# Mutations in a minibinder against a Parcubacteria aromatic ring hydroxylase

The binder covered a surface formed mostly by loops on an aromatic ring hydroxylase from the Parcubacteria group. This surface comprised a loop bearing threonines, prolines and a phenylalanine, a neighboring acidic loop, and a stretch running from a tryptophan into a short helix. All structures and outcomes below were computational predictions, plausible but not verified by measurement.

The target sequence, possibly one domain of the protein, was: METDTIITQLQTVKDPEIGLDVYSLGLIYEIKPDGEAVSLTITYTTPFCPYGEQMKEDIREAVKQAGASPVEIEVTFDPPWQPPSDLRELLGV

The starting minibinder, 92 residues long, was: QSLLDFILKEYKDDPDIREIAIKAYNRAEKEFERRYGGKFKSEYARMNAFDEILFKEFVRVYREKMGVDADEKEVLAKLHKPIKLYMIKGAQ

The predicted pose of the binder on its target:
């Protein structure tokens, strides 16, 4: 499975507070395709994200739309999330 | 500017949330100093440790002022956006 296809689908999943996608926000730490199976390591902007479970399931569905089966998702805060260096420009702030 | 300033900016027209945020922040600062003593591997590790305490105190103070039946996710959502924006500004 092509990683670019997976990334394209991840870019459809928006953060509900900021309106940027989870890939541009740097929330996707690792994408491991293995045949049709895909394993992801993701994070959230804070450890107590109230949207975490909803975003995780949205990510799972997006990766399935790329053609993946099964999809496994691990959430980690090690390392803690750091905003990508270009994020301020992307938000216009 | 402090994290508290970012939170208060988001809620400039909500005196109840502003009072809750100030009280929760003051409690969180005291508990953070007591618990950790200030050594962290990175600024983001320090911020995450403080934010954990702040979220817990914010829910606690909110329920003290607004009622014990407040939904935790809805309360946490009020704080999550300003914390995220503060972290993004710090990346500069």
């Amino acid at each position: 499975m092509e990683t670019d296809t997976i990334i394209t689908q991840l870019q459809t999943v928006k953060d509900p507070e900021i309106g940027l996608d989870v890939y541009s926000l740097g929330l996707i730490y690792e994408i491991k395709p293995d045949g049709e199976a895909v394993s992801l390591t993701i994070t959230y902007t804070t450890p107590f994200c109230p949207y975490g479970e909803q975003m995780k399931e949205d990510i799972r569905e997006a990766v399935k739309q790329a053609g993946a089966s099964p999809v496994e998702i691990e959430v980690t805060f090690d390392p803690p999330w750091q905003p990508p260096s270009d994020l301020r420009e992307l938000l216009g702030v | 500017q402090s994290l508290l300033d970012f939170i208060l900016k988001e809620y400039k027209d909500d005196p109840d949330i502003r009072e809750i945020a100030i009280k929760a922040y003051n409690r969180a600062e005291k508990e953070f100093e007591r618990r950790y003593g200030g050594k962290f591997k990175s600024e983001y590790a320090r911020m995450n440790a403080f934010d954990e305490i702040l979220f817990k105190e914010f829910v606690r103070v909110y329920r003290e002022k607004m009622g014990v039946d407040a939904d935790e996710k809805e309360v946490l959502a009020k704080l999550h956006k300003p914390i995220k924006l503060y972290m993004i500004k710090g990346a500069q």

Helix 4 of the binder supplied most of the starting interface. Its His80 hydrogen-bonded to target Glu17, Thr45 and Thr46, its Lys84 formed salt bridges with target Asp15 and Glu17, and its Met87 and Ile88 lay against the stretch from target Trp81 to Leu91. Helix 3 added contacts, including those of Glu52 and Phe55 with target Phe48. Each mutant was compared with its parent, the best design up to that point.

## Phenylalanine 55 to leucine, histidine 80 to tryptophan and isoleucine 88 to tryptophan

This mutant ranked far worse than the starting design, and the model could not place it reliably. In the parent, binder His80 had combined its hydrogen bonds with packing against target Cys49 and Pro50. A bulky tryptophan probably could not reproduce that arrangement, although the other mutations may have contributed.

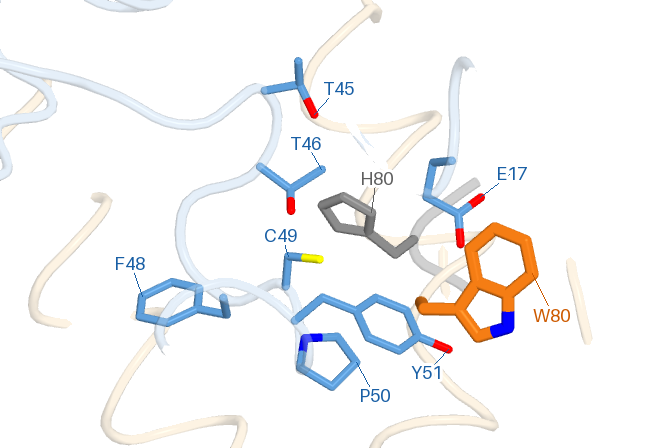
Binder histidine 80 to tryptophan, with the old side chain in gray, the new one in orange and target residues, including Glu17, Thr45 and Thr46, in blue. Throughout, dashed lines are the polar contacts of just the one model drawn; a bond that most other predictions lack is treated as absent in the text.

## Phenylalanine 55 to methionine

The predicted effect was positive, and this mutant became the parent. Methionine in helix 3 still lay against target Phe48. Binder Leu76 and Ile83 now joined it there, with Ile83 also reaching target Thr46, while binder Tyr44 and Asn48 lost contacts with target prolines. The flexible side chain may have let helix 4 settle closer to the target ring.

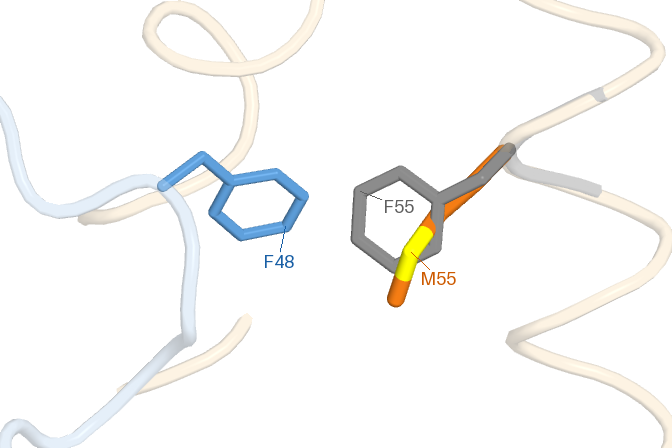
Binder phenylalanine 55 to methionine beside target Phe48, with the old binder laid onto the new pose.

## Tyrosine 44 to histidine, isoleucine 83 to phenylalanine and methionine 87 to leucine

The mutant scored far below the parent. Binder position 44 lost its marginal contact with target Gln82, but Phe83 still met target Thr46 and Phe48, and Leu87 still met target Trp81, though no longer Pro83. Such modest changes did not explain the size of the drop.

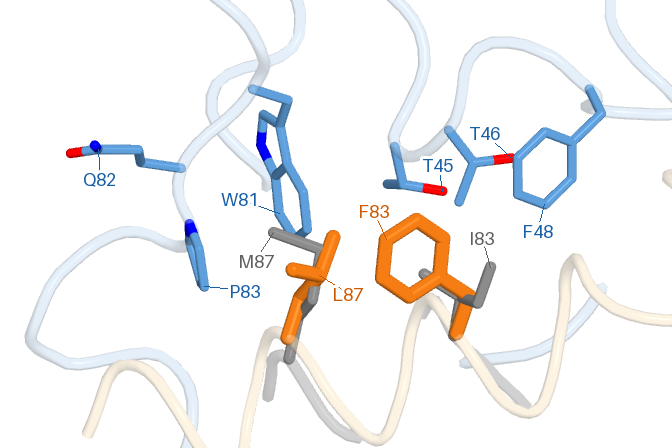
Binder methionine 87 to leucine and isoleucine 83 to phenylalanine, near target Thr46, Phe48, Trp81 and Pro83.

## Alanine 77 to isoleucine and alanine 91 to glutamine

These mutations were expected to hurt greatly. Ile77 in helix 4 kept the contact with target Pro50. In the binder's terminal loop, Gln91 lost the backbone hydrogen bond that alanine had made to target Arg88, perhaps because a larger side chain shifted the loop.

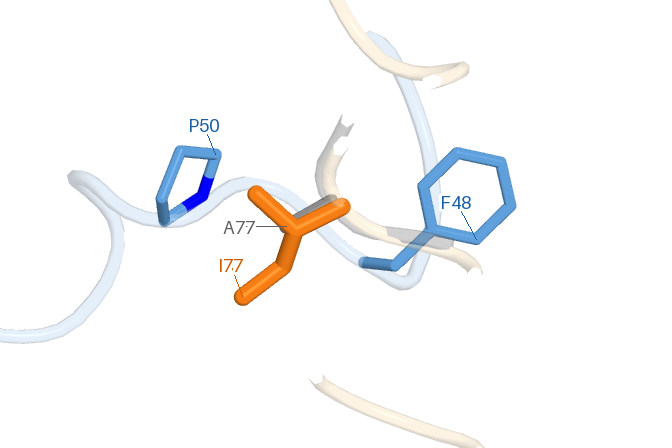
Binder alanine 77 to isoleucine, with target Phe48 and Pro50.

## Leucine 76 to alanine and alanine 91 to serine

By the model, this mutant was far less likely to bind, and its position on the target was uncertain. Shortening binder Leu76 removed much of a side chain that had covered target Phe48, while serine altered the residue bonded to target Arg88. Either could have been responsible.

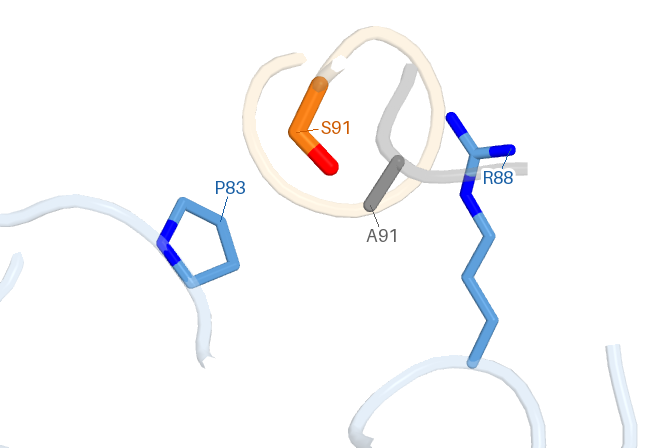
Binder alanine 91 to serine, with target Pro83 and Arg88.

## Alanine 77 to serine

This single mutant ranked worse than the parent. Serine touched target Pro50 as alanine had, so no lost contact accounted for the result. A likely reason was that a hydroxyl gives up water when set against a proline ring and receives no hydrogen bond from the ring in return.

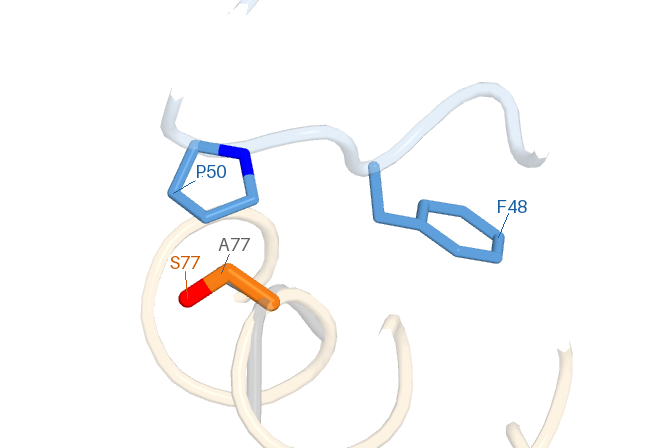
Binder alanine 77 to serine, beside target Phe48 and Pro50.

## Alanine 77 to valine and alanine 91 to leucine

The predicted effect was negative. Binder Val77 stayed on target Pro50, whereas Leu91 lost the backbone bond to target Arg88. This repeated the pattern of the isoleucine and glutamine pair, again leaving open which enlargement was more costly.

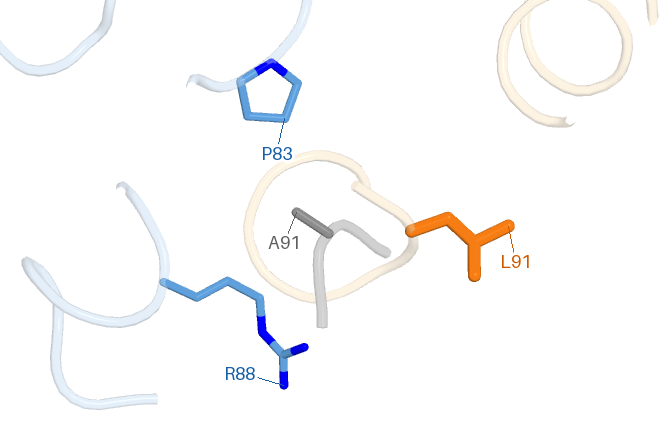
Binder alanine 91 to leucine, near target Pro83 and Arg88.

## Tyrosine 44 to histidine, lysine 81 to asparagine and alanine 91 to serine

This combination scored far below the parent and gave no dependable complex. Binder Lys81 had rested against target Glu17, so the shorter, neutral asparagine may have sacrificed both reach and favorable charge. The other two mutations had each appeared in a poorly ranked mutant already, which left the cause unresolved.

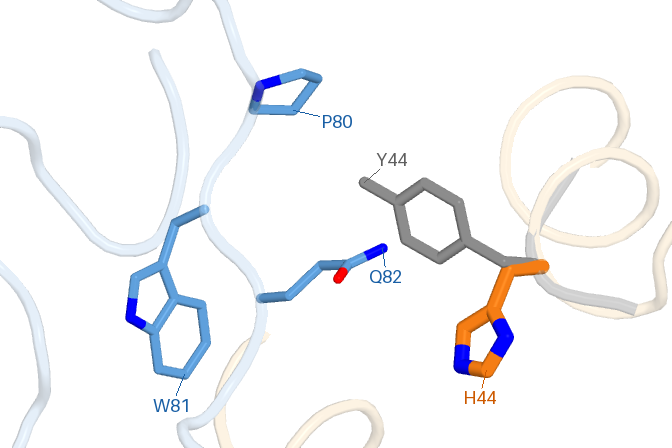
Binder tyrosine 44 to histidine near target Pro80, Trp81 and Gln82, with the mutant laid onto the parent's pose.

## Aspartate 51 to isoleucine and lysine 89 to leucine

The pair was expected to help and was carried forward. Leu89 in helix 4 gained a backbone hydrogen bond to target Arg88, where lysine had made no lasting contact, and binder Tyr44 regained target Pro83. Removing a positive charge may have eased the approach to the arginine. Binder position 51 had no steady contact before or after, but an indirect contribution remained possible.

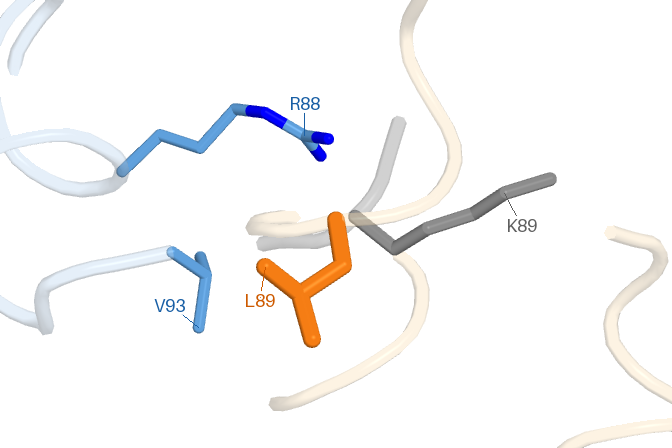
Binder lysine 89 to leucine, with target Arg88 and Val93.

## Lysine 84 to leucine

The mutant ranked worse than its new parent. Leucine kept the packing on target Ile18 and Thr45 and added Trp81, but gave up the salt bridges to target Asp15 and Glu17. Binder His80 also exchanged its hydrogen bond to target Thr46 for one to Asp15. The added nonpolar contact apparently did not repay the disturbance to these polar interactions.

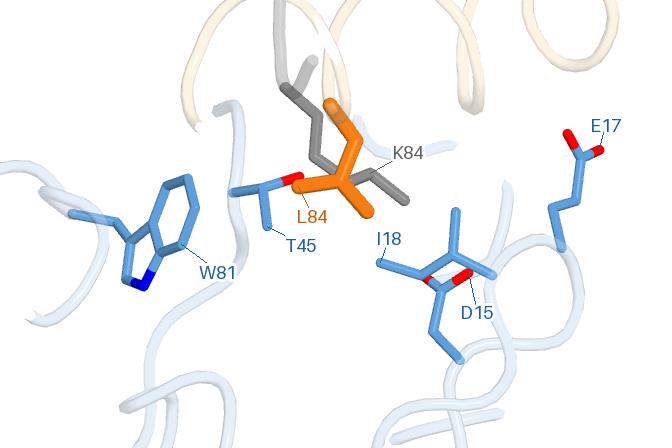
Binder lysine 84 to leucine, among target Asp15, Glu17, Ile18, Thr45 and Trp81.

## Tyrosine 44 to serine and isoleucine 88 to glutamine

The predicted effect was strongly negative, and no reliable binding arrangement emerged. Binder Tyr44 had covered target Gln82 and Pro83, and Ile88 had sat against target Trp81, Leu87 and Leu91. Both replacements probably withdrew nonpolar surface from the same end of the interface.

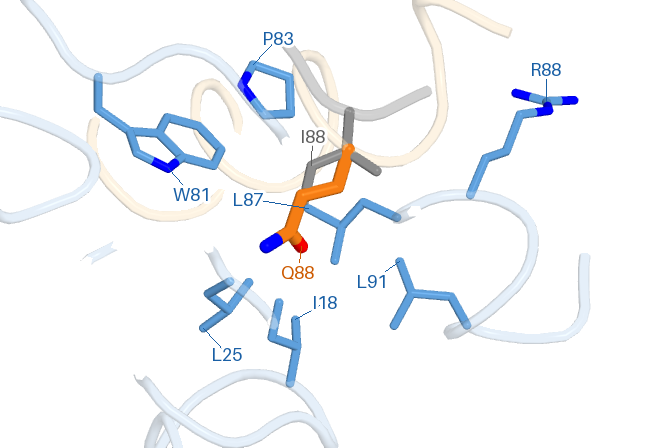
Binder isoleucine 88 to glutamine near target Trp81, Leu87 and Leu91, with the mutant laid onto the parent's pose.

## Leucine 76 to lysine and isoleucine 83 to valine

This mutant scored above the parent and replaced it. Binder Lys76 remained against target Phe48, presumably through the hydrocarbon part of its side chain. Val83 touched both target Thr46 and Phe48, whereas isoleucine in this parent had reached only Thr46, and binder His80 gained target Tyr51. The smaller valine may have fitted the loop more closely, although it was not tested alone.

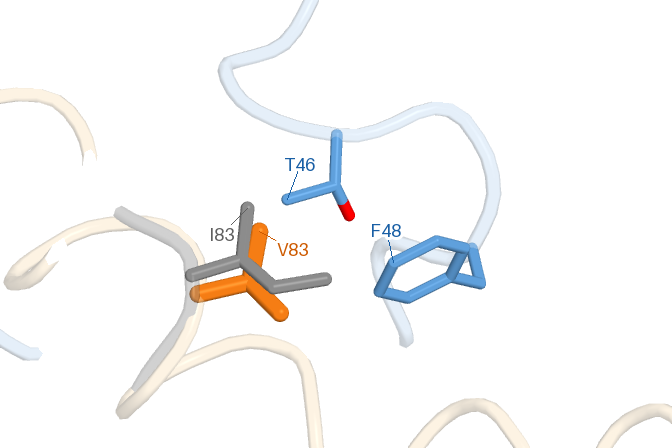
Binder isoleucine 83 to valine, with target Thr46 and Phe48.

## Alanine 77 to isoleucine, methionine 87 to alanine and leucine 89 to phenylalanine

The model rated this mutant far less likely to bind and could not settle on its placement. The parent's residues had contacted target Pro50, Trp81 and Arg88, respectively. Crowding at the proline and lost cover over the tryptophan were both plausible causes.

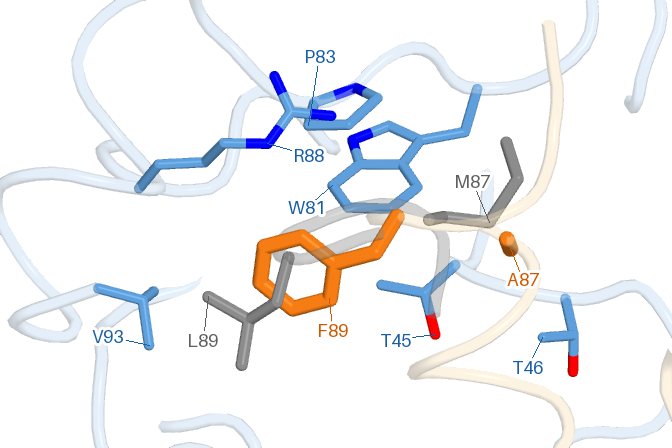
Binder leucine 89 to phenylalanine and methionine 87 to alanine, near target Trp81, Arg88 and Val93.

## Lysine 73 to isoleucine and lysine 76 to alanine

These helix 4 mutations were expected to hurt. Binder position 73 made no stable contact with either side chain, and Ala76 still touched target Phe48. The contacts gave no clear explanation, though alanine would offer the ring less surface than lysine.

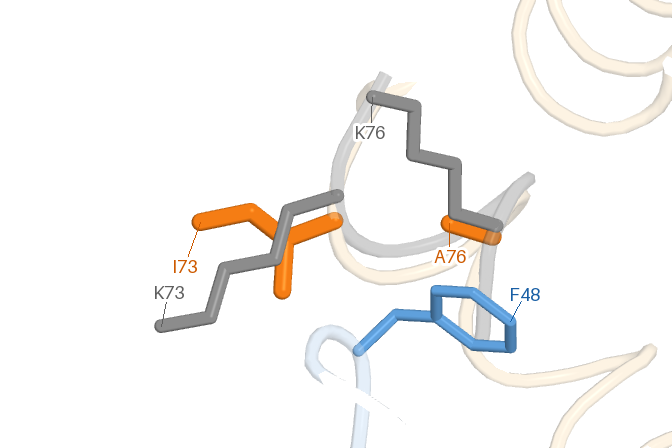
Binder lysine 76 to alanine and lysine 73 to isoleucine, with target Phe48.

## Lysine 9 to glutamate, isoleucine 51 to methionine and valine 83 to isoleucine

The mutant ranked worse. Binder Ile51 and Val83 both touched target Phe48 in this parent, and neither replacement did, which suggested that thinner packing around the ring was the cost. Binder position 9, in helix 1, remained off the interface.

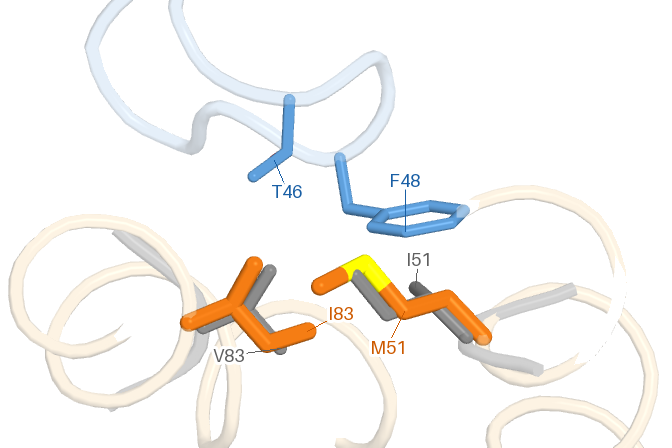
Binder valine 83 to isoleucine and isoleucine 51 to methionine, with target Thr46 and Phe48.

## Valine 68 to proline, lysine 73 to tyrosine and lysine 84 to glutamate

This mutant ranked better and became the parent. Unlike the lysine before it, binder Tyr73 engaged the target, packing against Phe48 and hydrogen-bonding to the backbone of Cys49. Binder Glu84 gained a hydrogen bond to target Thr45 and touched Ile18, but replaced the salt bridges with a negative charge close to target Asp15 and Glu17. The new contacts may have outweighed that repulsion. Pro68, in a binder loop, made no steady contact, and the share of each mutation was unknown.

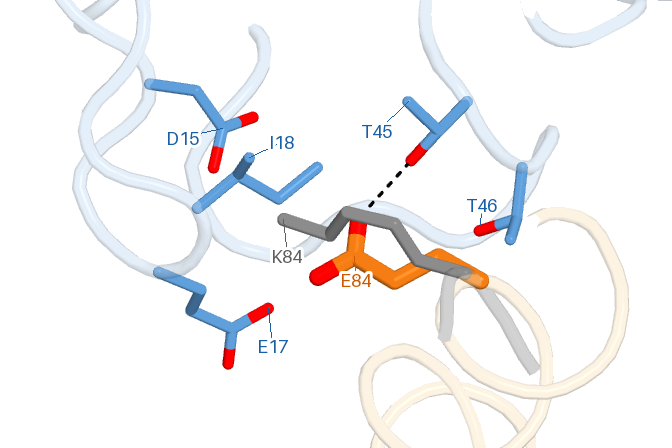
Binder lysine 84 to glutamate, among target Asp15, Glu17, Ile18 and Thr45.

## Methionine 55 to lysine and valine 83 to isoleucine

The pair scored far below the parent, with no trustworthy model of the complex. Both original residues had lain against target Phe48. A charge at binder position 55 may have been poorly tolerated in that cluster, and isoleucine at 83 may have compounded the problem.

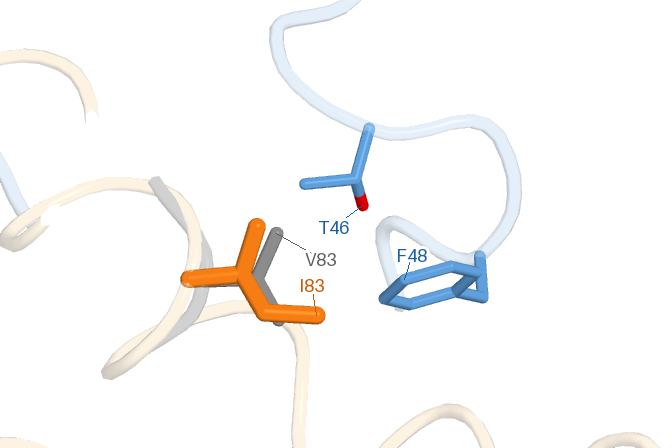
Binder valine 83 to isoleucine near target Thr46 and Phe48, with the mutant laid onto the parent's pose.

## Lysine 76 to glutamate and glutamate 84 to leucine

The predicted effect was negative, so the parent was retained. Binder Leu84 removed the like-charge pairing and packed against target Glu17, Ile18, Thr45 and Trp81, but lost the hydrogen bond to Thr45. Binder Glu76 stayed on target Phe48, while Tyr73 slipped off it. As before, leucine at 84 seemed a poor substitute for a polar residue, though here Glu76 could also have contributed.

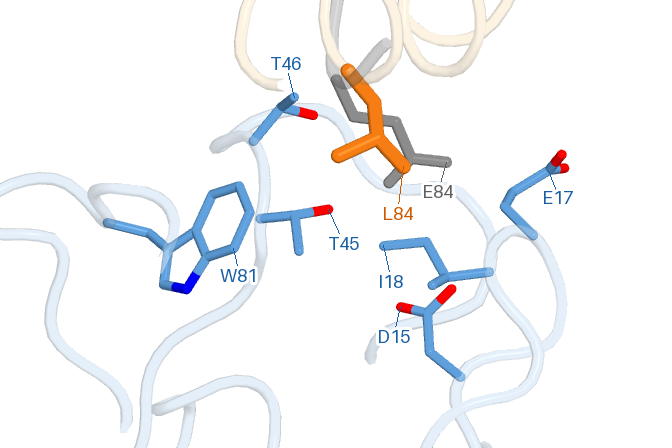
Binder glutamate 84 to leucine, among target Asp15, Glu17, Ile18, Thr45 and Trp81.

## The final design and the preferences of the target

The best design overall carried Ile51, Met55, Pro68, Tyr73, Lys76, Val83, Glu84 and Leu89. It ranked far better than the start, and its interface was predicted with confidence.

Its sequence was: QSLLDFILKEYKDDPDIREIAIKAYNRAEKEFERRYGGKFKSEYARMNAFIEILMKEFVRVYREKMGPDADEYEVKAKLHKPVELYMILGAQ

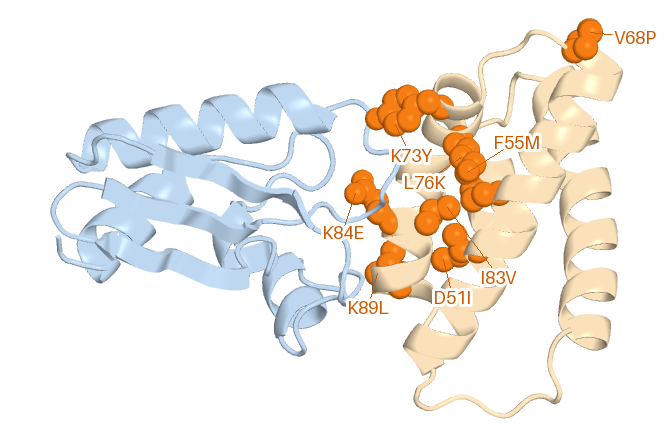
The final complex, with the target in pale blue, the binder in pale orange and side chains that differ from the start as orange spheres.

The predictions favored a binder that surrounded target Phe48. That cluster held flexible Met55, Lys76 with its long hydrocarbon stem, compact Val83, and Tyr73 and His80, which each combined ring packing with a hydrogen bond to the target loop. Of the retained mutations, only Met55 was tested on its own.

Beside the target's acidic loop, the favored binders kept Lys81 and had a polar partner at position 84, either lysine or glutamate. At the other end, they kept Tyr44 and nonpolar Met87 and Ile88 toward the stretch from target Trp81 to Leu87, with uncharged Leu89 next to target Arg88.

The predictions argued most directly against serine at binder position 77, where alanine suited target Pro50, and against leucine at 84. On the weaker evidence of combined mutations, they also disfavored enlarging Ala77, Ala91 or Val83, shortening position 76 to alanine, and placing tryptophan at 80, lysine at 55 or a polar side chain at 88.